Designing a minibinder against a restriction endonuclease

This site on a restriction endonuclease from Pseudomonadota poses a mixed chemical problem. Much of it is loop, with acidic side chains and backbone polar groups lying beside proline, aromatic and methionine surfaces. A binder has to cover the greasy parts while replacing the hydrogen bonds that the polar parts make with water.

Target sequence: MREVEAIKTVHNGISFRSRTEARWAVFFDTLGLSFEYEKTHFDLPDSQRYLPDFFLPELNAWFEVKAENDAIVTEEAYKARLLAASKPGIRVWLAIGPPRAEIPNILTLDDWDVETPIEEILATSENRYRFLEDRRDKLVFWLQADSVTGGFRHSFMAGGPGTNTDHDRLPLLHGSVAIAYEKAMVQKW

Starting binder, with three helices and 67 residues: VSERFIERVEDGLDLAIEIYDRYIEDGDDGDDDEELKELMEDILKAYKDGDWRKAMRLLKYFIWRFA

The predicted pose of the binder on its target:
Amino acid sequence: MREVEAIKTVHNGISFRSRTEARWAVFFDTLGLSFEYEKTHFDLPDSQRYLPDFFLPELNAWFEVKAENDAIVTEEAYKARLLAASKPGIRVWLAIGPPRAEIPNILTLDDWDVETPIEEILATSENRYRFLEDRRDKLVFWLQADSVTGGFRHSFMAGGPGTNTDHDRLPLLHGSVAIAYEKAMVQKW
Amino acid sequence: VSERFIERVEDGLDLAIEIYDRYIEDGDDGDDDEELKELMEDILKAYKDGDWRKAMRLLKYFIWRFA
């Protein structure tokens, strides 16, 4: 058995466990979102413990980052869903892979029944989001499902002060969000 | 969708209604009042339609935003 050496990926003085996690940190920093990296352990039912990768305080959301098609996703996603079920206001999202502007790769985990098999969640294409920016209300960071129909783009409201997005919002991949995706994608280590 | 998950939605809705009532009772106005009312309408519609996932998503945002 060969151990894979940890690839030190340092960004702003934080040592991340993977380059994928570090790219998300570059994304958040460029966008101006605060984050905490591996700061909080949770005690879950049945003596389980869970350490989320990130917490995003402005969005009040726990943010997991995992490699694509990783079997480990199943166990951590289950723990994340247990966390979300423990209190009404806890939000938990899963990013599969690095920040990608053209390919929505963020899933919500907190709005699924814990009994739903993770394979169904992973296979549900309309549960794939990306960050977008709404020009009408400042500092709105929208998760947008991959499925979009005309002028009825349904944004999952990740945060922000504005009115309901289902009625009159046009969140777009532009401005600060576009810059953040670009910088995170091109970052070298 | 399990009965347990629907109960979670209903518990969240009960909390959201309490938040809504306190917010309206405290006499606010402006854009936040309009957002709160529109969001509650969307939550209730999702619940009525049996769209439990959408109801849960909206409830989690409502509770964070207005609690």
């Amino acid at each position: 058995m060969r151990e894979v050496e940890a690839i030190k990926t340092v960004h702003n003085g934080i040592s991340f466990r993977s380059r994928t996690e570090a790219r998300w940190a570059v994304f958040f920093d460029t966008l101006g979102l605060s984050f905490e990296y591996e700061k909080t352990h949770f005690d879950l039912p049945d003596s389980q413990r869970y350490l989320p990768d990130f917490f995003l305080p402005e969005l009040n959301a726990w943010f997991e980052v995992k490699a694509e098609n990783d079997a480990i996703v199943t166990e951590e996603a289950y723990k994340a869903r247990l966390l979300a079920a423990s209190k009404p206001g806890i939000r938990v999202w899963l990013a599969i892979g690095p920040p990608r502007a053209e390919i929505p790769n963020i899933l919500t985990l907190d709005d699924w029944d814990v009994e739903t098999p993770i394979e169904e969640i992973l296979a549900t294409s309309e549960n794939r989001y990306r960050f977008l920016e709404d020009r009408r209300d400042k500092l709105v960071f929208w998760l947008q499902a991959d499925s979009v129909t005309g002028g009825f783009r349904h944004s999952f409201m990740a945060g922000g002060p504005g009115t309901n997005t289902d009625h009159d919002r046009l969140p777009l991949l532009h401005g600060s969000v576009a810059i953040a995706y670009e910088k995170a994608m091109v970052q070298k280590w | 969708v399990s009965e347990r998950f629907i109960e979670r939605v209903e518990d969240g809705l009960d909390l959201a209604i309490e938040i809504y009532d306190r917010y309206i009772e405290d006499g606010d106005d402006g854009d936040d009042d309009e957002e709160l009312k529109e969001l509650m309408e969307d939550i209730l519609k999702a619940y009525k339609d049996g769209d439990w996932r959408k109801a849960m998503r909206l409830l989690k945002y409502f509770i964070w935003r207005f609690a």

All structures and outcomes here are computed rather than measured, so any verdict on binding is a prediction based on a modelled interface. Mutations are always in the binder, and each mutant is built from and compared with the best design so far, the incumbent.

With E34K+M56I, the modelled interface deteriorates sharply, and no reliable binding arrangement emerges. Binder Glu34 has no lasting target contact, while Met56 lies against target Asp111. A branched isoleucine may fit differently from flexible methionine, but neither mutation can be singled out.

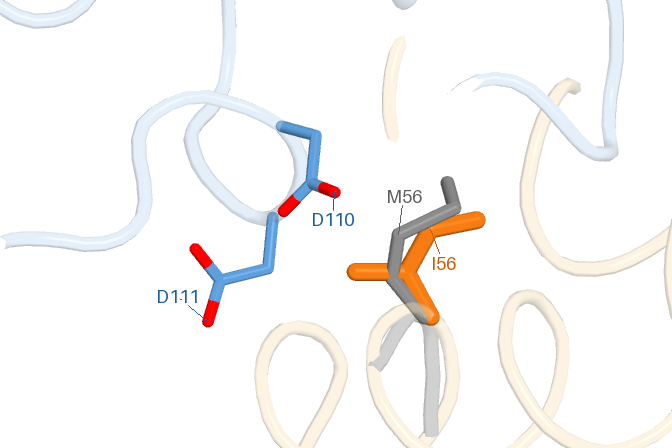
M56I near target Asp110 and Asp111, overlaid on the incumbent's pose, with the old side chain gray, the new one orange and target residues blue. Here and below, any dashes link polar atoms that lie close in one sampled model; the description keeps to bonds found in a majority of the models.

F5L+D42F comes out far behind in the prediction, also without a dependable pose. In the incumbent, Phe5 spreads over target Asp111, Trp112 and Asp113, and Asp42 hydrogen-bonds to target His167. The mutant gives up both a broad ring and a polar partner, and either could matter.

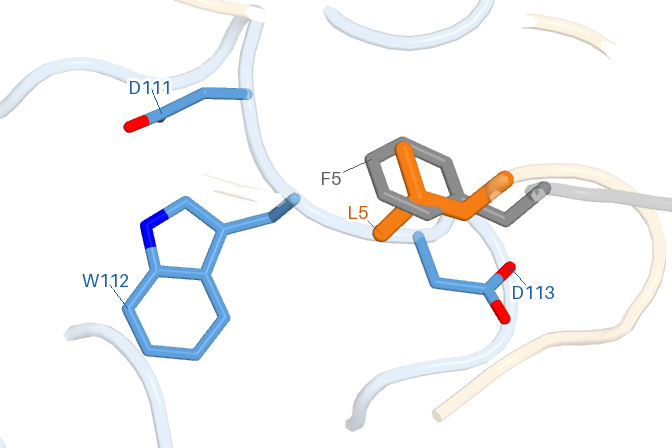
F5L overlaid on the incumbent's pose, beside target Asp111, Trp112 and Asp113.

Under D11E+E35L, the modelled interface improves, and this mutant becomes the incumbent. Binder position 11 makes no persistent contact before or after, and position 35 loses its contact with target Thr163. Leucine suits helices and removes a charge, but the contacts do not explain the gain.

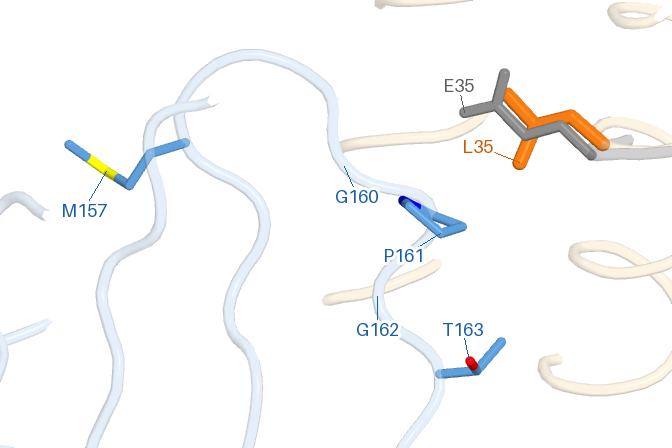
E35L with target Met157 and the stretch from Gly160 to Thr163.

E38S+I63V comes out behind in the prediction. Neither residue at binder position 38 holds a target contact. Ile63 rests on target Pro88, whereas the shorter valine meets Gly89, and binder Lys60 now touches Pro88. Less hydrophobic cover may be the cost, though serine could also weaken its helix.

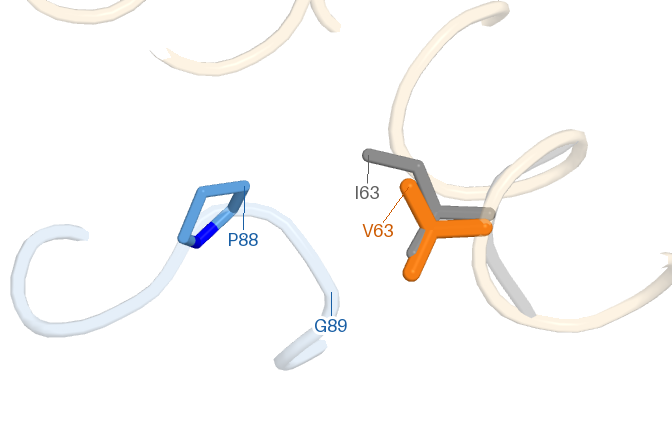
I63V beside target Pro88 and Gly89.

For V1K+W64Q, the modelled interface deteriorates greatly. Binder position 1 only grazes target Asp113 either way. Gln64 keeps tryptophan's contact with target Asn60 and even adds a hydrogen bond to it. That bond plausibly cannot repay the loss of a large ring, although V1K may contribute.

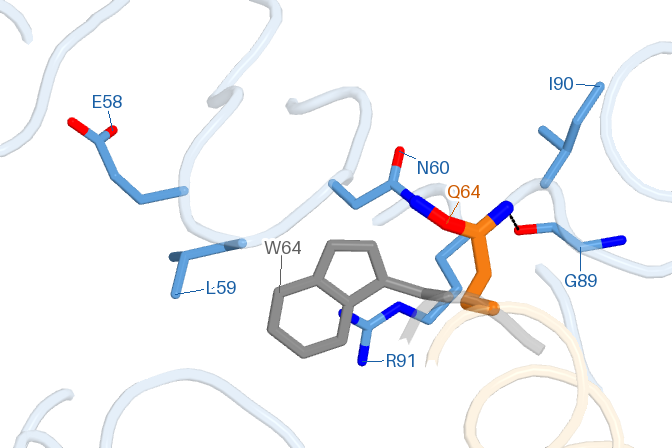
W64Q among target Glu58 to Asn60 and Gly89 to Arg91.

L15I leaves the modelled interface about level, and the incumbent stays. Binder Leu15 touches target Pro88 and isoleucine does not, which suggests that this contact contributes little.

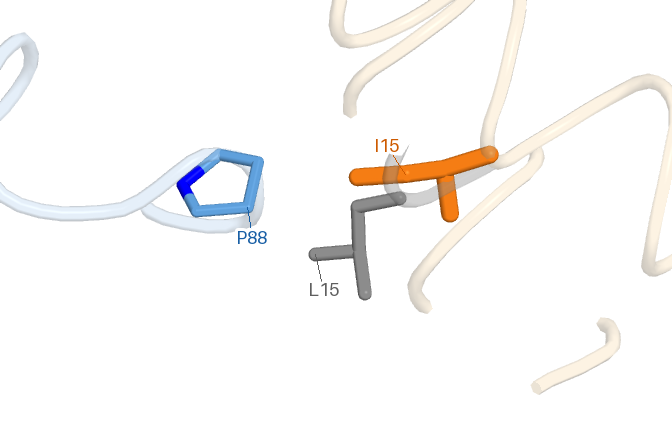
L15I next to target Pro88.

R8N+E34K comes out ahead in the prediction and takes over as incumbent. Binder Arg8 leans on target Ala85, which asparagine merely brushes, and position 34 has no regular contact in either form. Elsewhere, binder Lys60 gains target Pro88, and Trp64 trades target Asn60 for Arg91 and Gly159. The benefit may come from this resettling, but it cannot be assigned to one mutation.

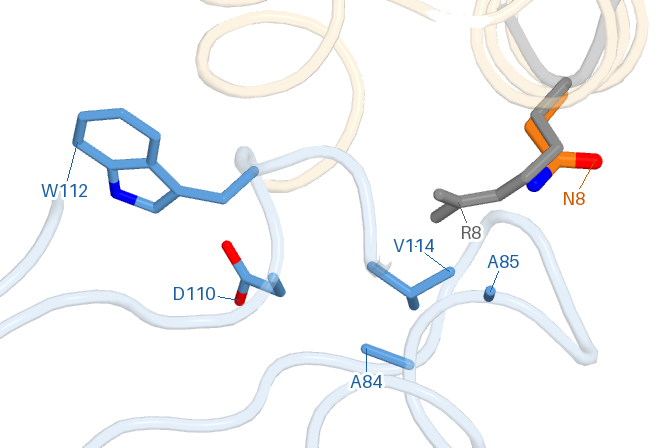
R8N with target Ala84, Ala85, Asp110, Trp112 and Val114.

With R53K, the modelled interface deteriorates severely, leaving no trustworthy pose. Binder Arg53 forms a salt bridge with target Asp111, hydrogen-bonds to its backbone, and lies against both it and Trp112. Lysine keeps the charge, so the likely requirement is arginine's flat guanidinium group, which can donate hydrogen bonds in several directions.

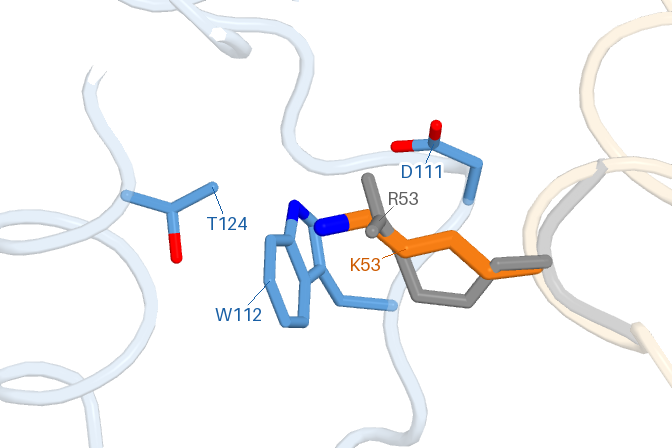
R53K overlaid on the incumbent's pose, near target Asp111, Trp112 and Thr124.

E11K+E38K falls behind in the prediction. In the present incumbent, Glu11 contacts target Pro88 and Glu38 skims target Thr163 and Thr165, and neither lysine keeps those contacts. Binder Leu15 and Lys60 also lose Pro88, and Trp64 loses target Leu59. The two charge reversals seem to loosen the fit beyond their own positions.

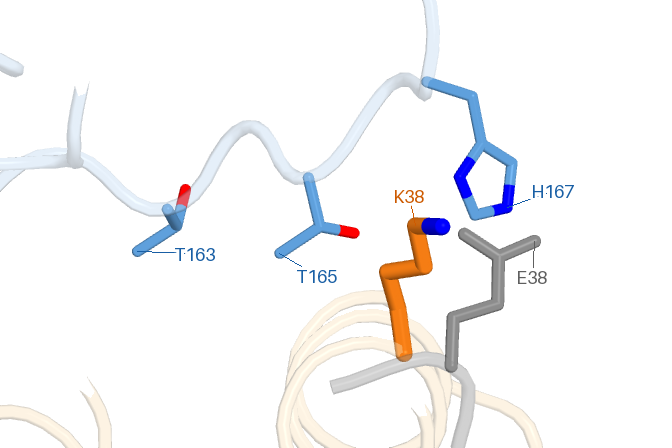
E38K near target Thr163, Thr165 and His167.

R57G+Y61F lands far behind in the prediction, with no convincing placement. Binder Arg57 is another salt-bridge partner of target Asp111, and Tyr61 currently rests against target Phe156. Glycine removes the bridging side chain and tends to destabilize helices, so it looks more disruptive than losing tyrosine's hydroxyl.

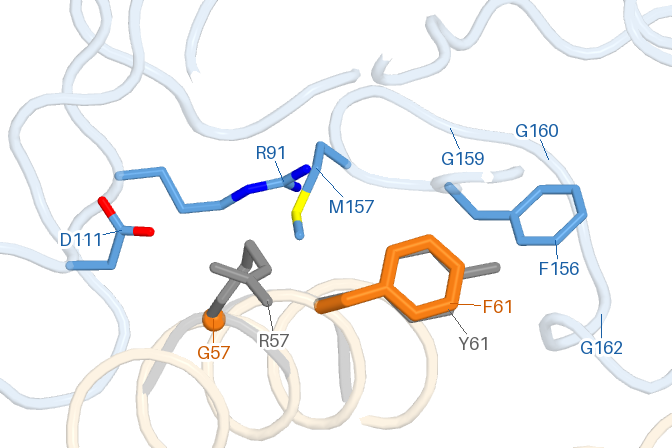
R57G+Y61F overlaid on the incumbent's pose, with target residues including Arg91, Asp111 and Phe156.

Given L35Y+Y61L, the modelled interface deteriorates drastically and the pose becomes uncertain. In the incumbent, Leu35 now meets target Pro161, while Tyr61 meets target Phe156. Added bulk at one position and a missing ring at the other could each spoil the fit.

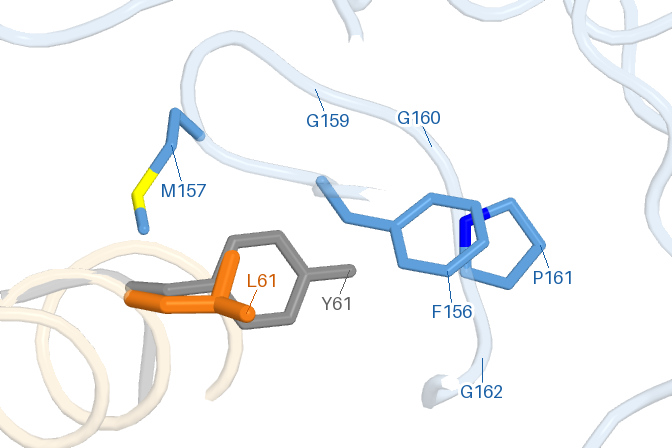
Y61L overlaid on the incumbent's pose, near target Phe156, Met157 and Gly159 to Gly162.

L35H alone comes out far behind in the prediction, again with no reliable pose. Binder Leu35 offers target Pro161 a nonpolar surface, where histidine brings a rigid, polar ring. Together with the tyrosine mutant, this suggests that rings sit poorly here.

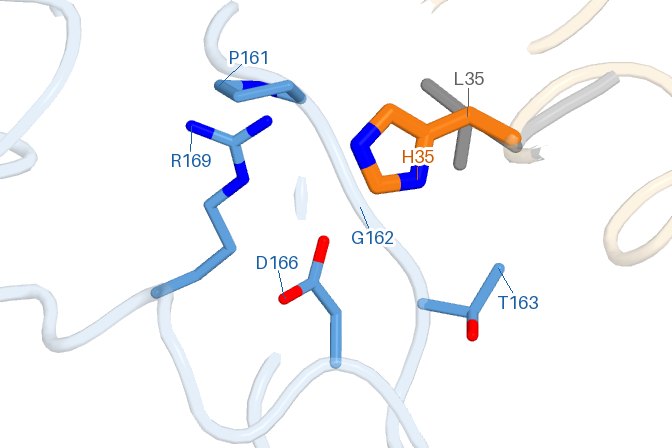
L35H overlaid on the incumbent's pose, with target Pro161 to Thr163, Asp166 and Arg169.

The modelled interface deteriorates heavily with K60H+Y61M, which cannot be placed with confidence. Binder Lys60 hydrogen-bonds to the backbone of target Ala84, Pro88 and Ile90, and also contacts Arg91 and Asp110. Histidine probably lacks the reach and charge to serve these carbonyls, but the binder also loses the Tyr61 ring that meets target Phe156.

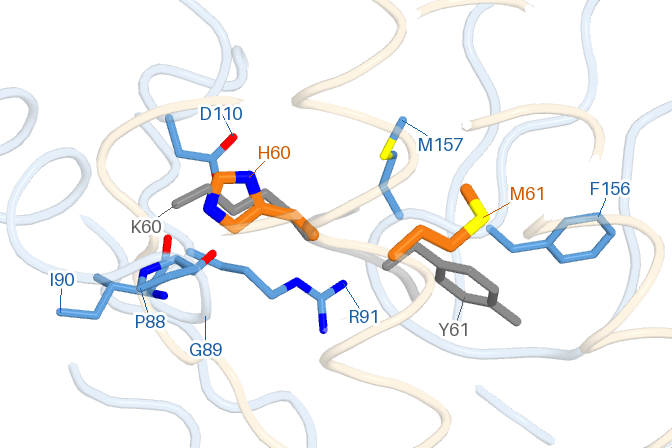
K60H+Y61M overlaid on the incumbent's pose, with target Pro88 to Arg91, Asp110, Phe156 and Met157.

R57E+I63M ends up far behind in the prediction, without a credible pose. Glutamate puts a negative charge where Arg57 pairs with target Asp111, making repulsion a reasonable explanation. Replacing Ile63, which covers target Pro88 and Gly89, may add to the damage.

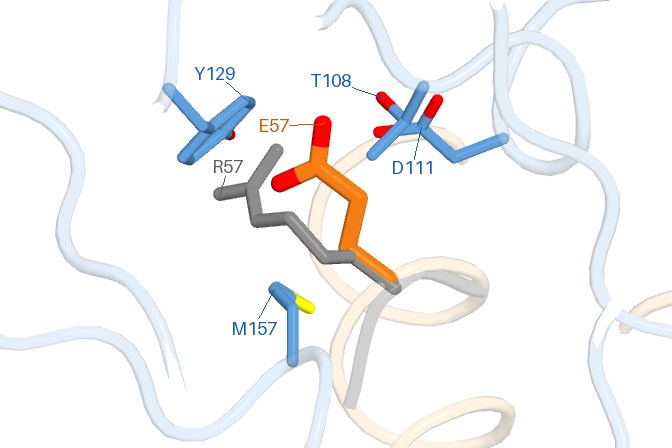
R57E overlaid on the incumbent's pose, near target Thr108, Asp111, Tyr129 and Met157.

With L59I, the modelled interface improves, giving a new incumbent. Neither side chain at binder position 59 keeps contact with the target. Binder Trp64 regains target Asn60, while Lys60 loses its side-on contact with target Pro88. The effect appears indirect, perhaps a change in how the third helix sits.

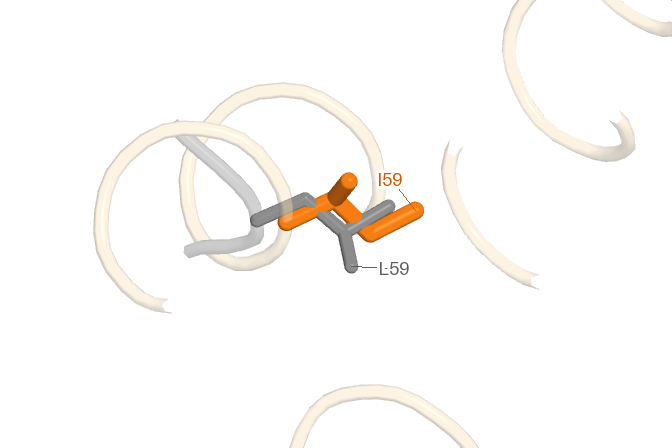
L59I, with no target residue close enough to be drawn.

S2G+R57L comes out far behind in the prediction and yields no dependable pose. Binder Ser2 hydrogen-bonds to target Asp113 through both backbone and side chain, and glycine lacks the hydroxyl. Leucine cannot replace Arg57's salt bridge to target Asp111. Every replacement of Arg57 fares very poorly, which points to that bridge, although each comes with a second mutation.

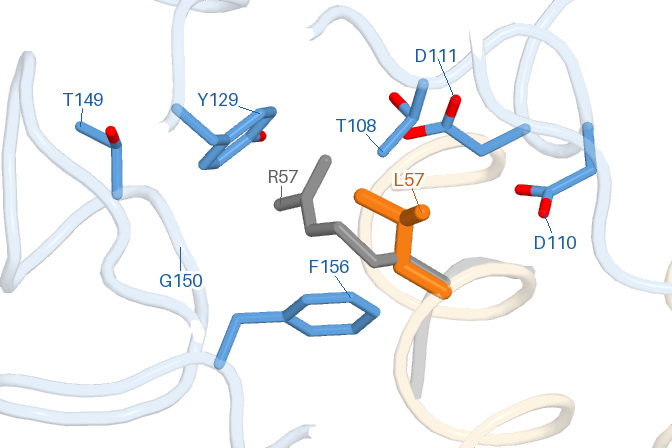
R57L overlaid on the incumbent's pose, among target residues including Asp110, Asp111, Tyr129 and Phe156.

Under M56I+Y61F, the modelled interface deteriorates. Binder Ile56 preserves methionine's contact with target Asp111. In this incumbent, Tyr61 touches target Met157 and hydrogen-bonds to the backbone of Gly160 and Gly162, whereas phenylalanine only contacts Ala158. Binder Trp64 also loses its hydrogen bond to the backbone of target Leu59. The missing hydroxyl is a plausible cause. Since a pose survives, neither mutation seems enough by itself to explain the earlier collapses that included it.

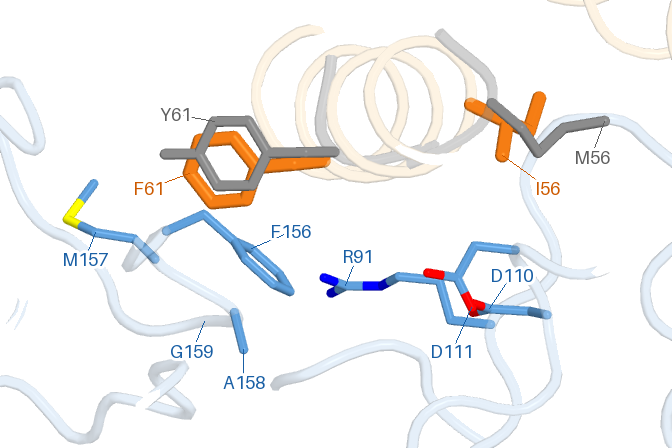
M56I+Y61F with target Arg91, Asp110, Asp111 and Phe156 to Gly159.

The best design carries R8N+D11E+E34K+E35L+L59I. It comes out far ahead of the start in the prediction, with a confidently modelled interface.

Final binder sequence: VSERFIENVEEGLDLAIEIYDRYIEDGDDGDDDKLLKELMEDILKAYKDGDWRKAMRLIKYFIWRFA

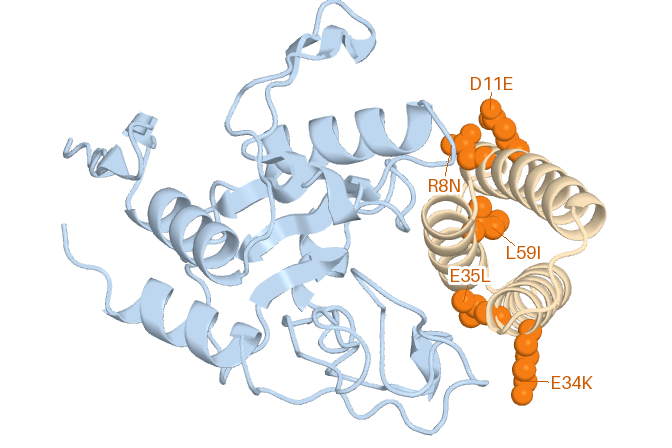
The final complex, with the target pale blue, the binder pale orange and side chains that differ from the start as orange spheres.

The predictions favor an interface carried by the binder's third helix. Target Asp111 wants arginines at binder positions 53 and 57, and even lysine falls short at 53. The target backbone at Ala84, Pro88 and Ile90 suits the long, charged donor Lys60. Binder Tyr61 supplies a ring for target Met157 and a hydroxyl for the glycine-rich loop, Ile63 covers target Pro88 and Gly89, and Trp64 spans target Leu59, Asn60, Arg91 and Ala158. Apart from Arg53, these preferences are inferred from paired mutations.

Around that core, the predictions favor keeping binder Ser2 and Phe5 against the target's Asp111 to Asp113 loop, and leucine at binder position 35. They disfavor rings at 35, reversing the charges of binder Glu11 and Glu38 together, and stripping the central side chains of charge, hydroxyl or bulk. The predicted gains come from changes at the rim or away from the target that leave those central residues in place.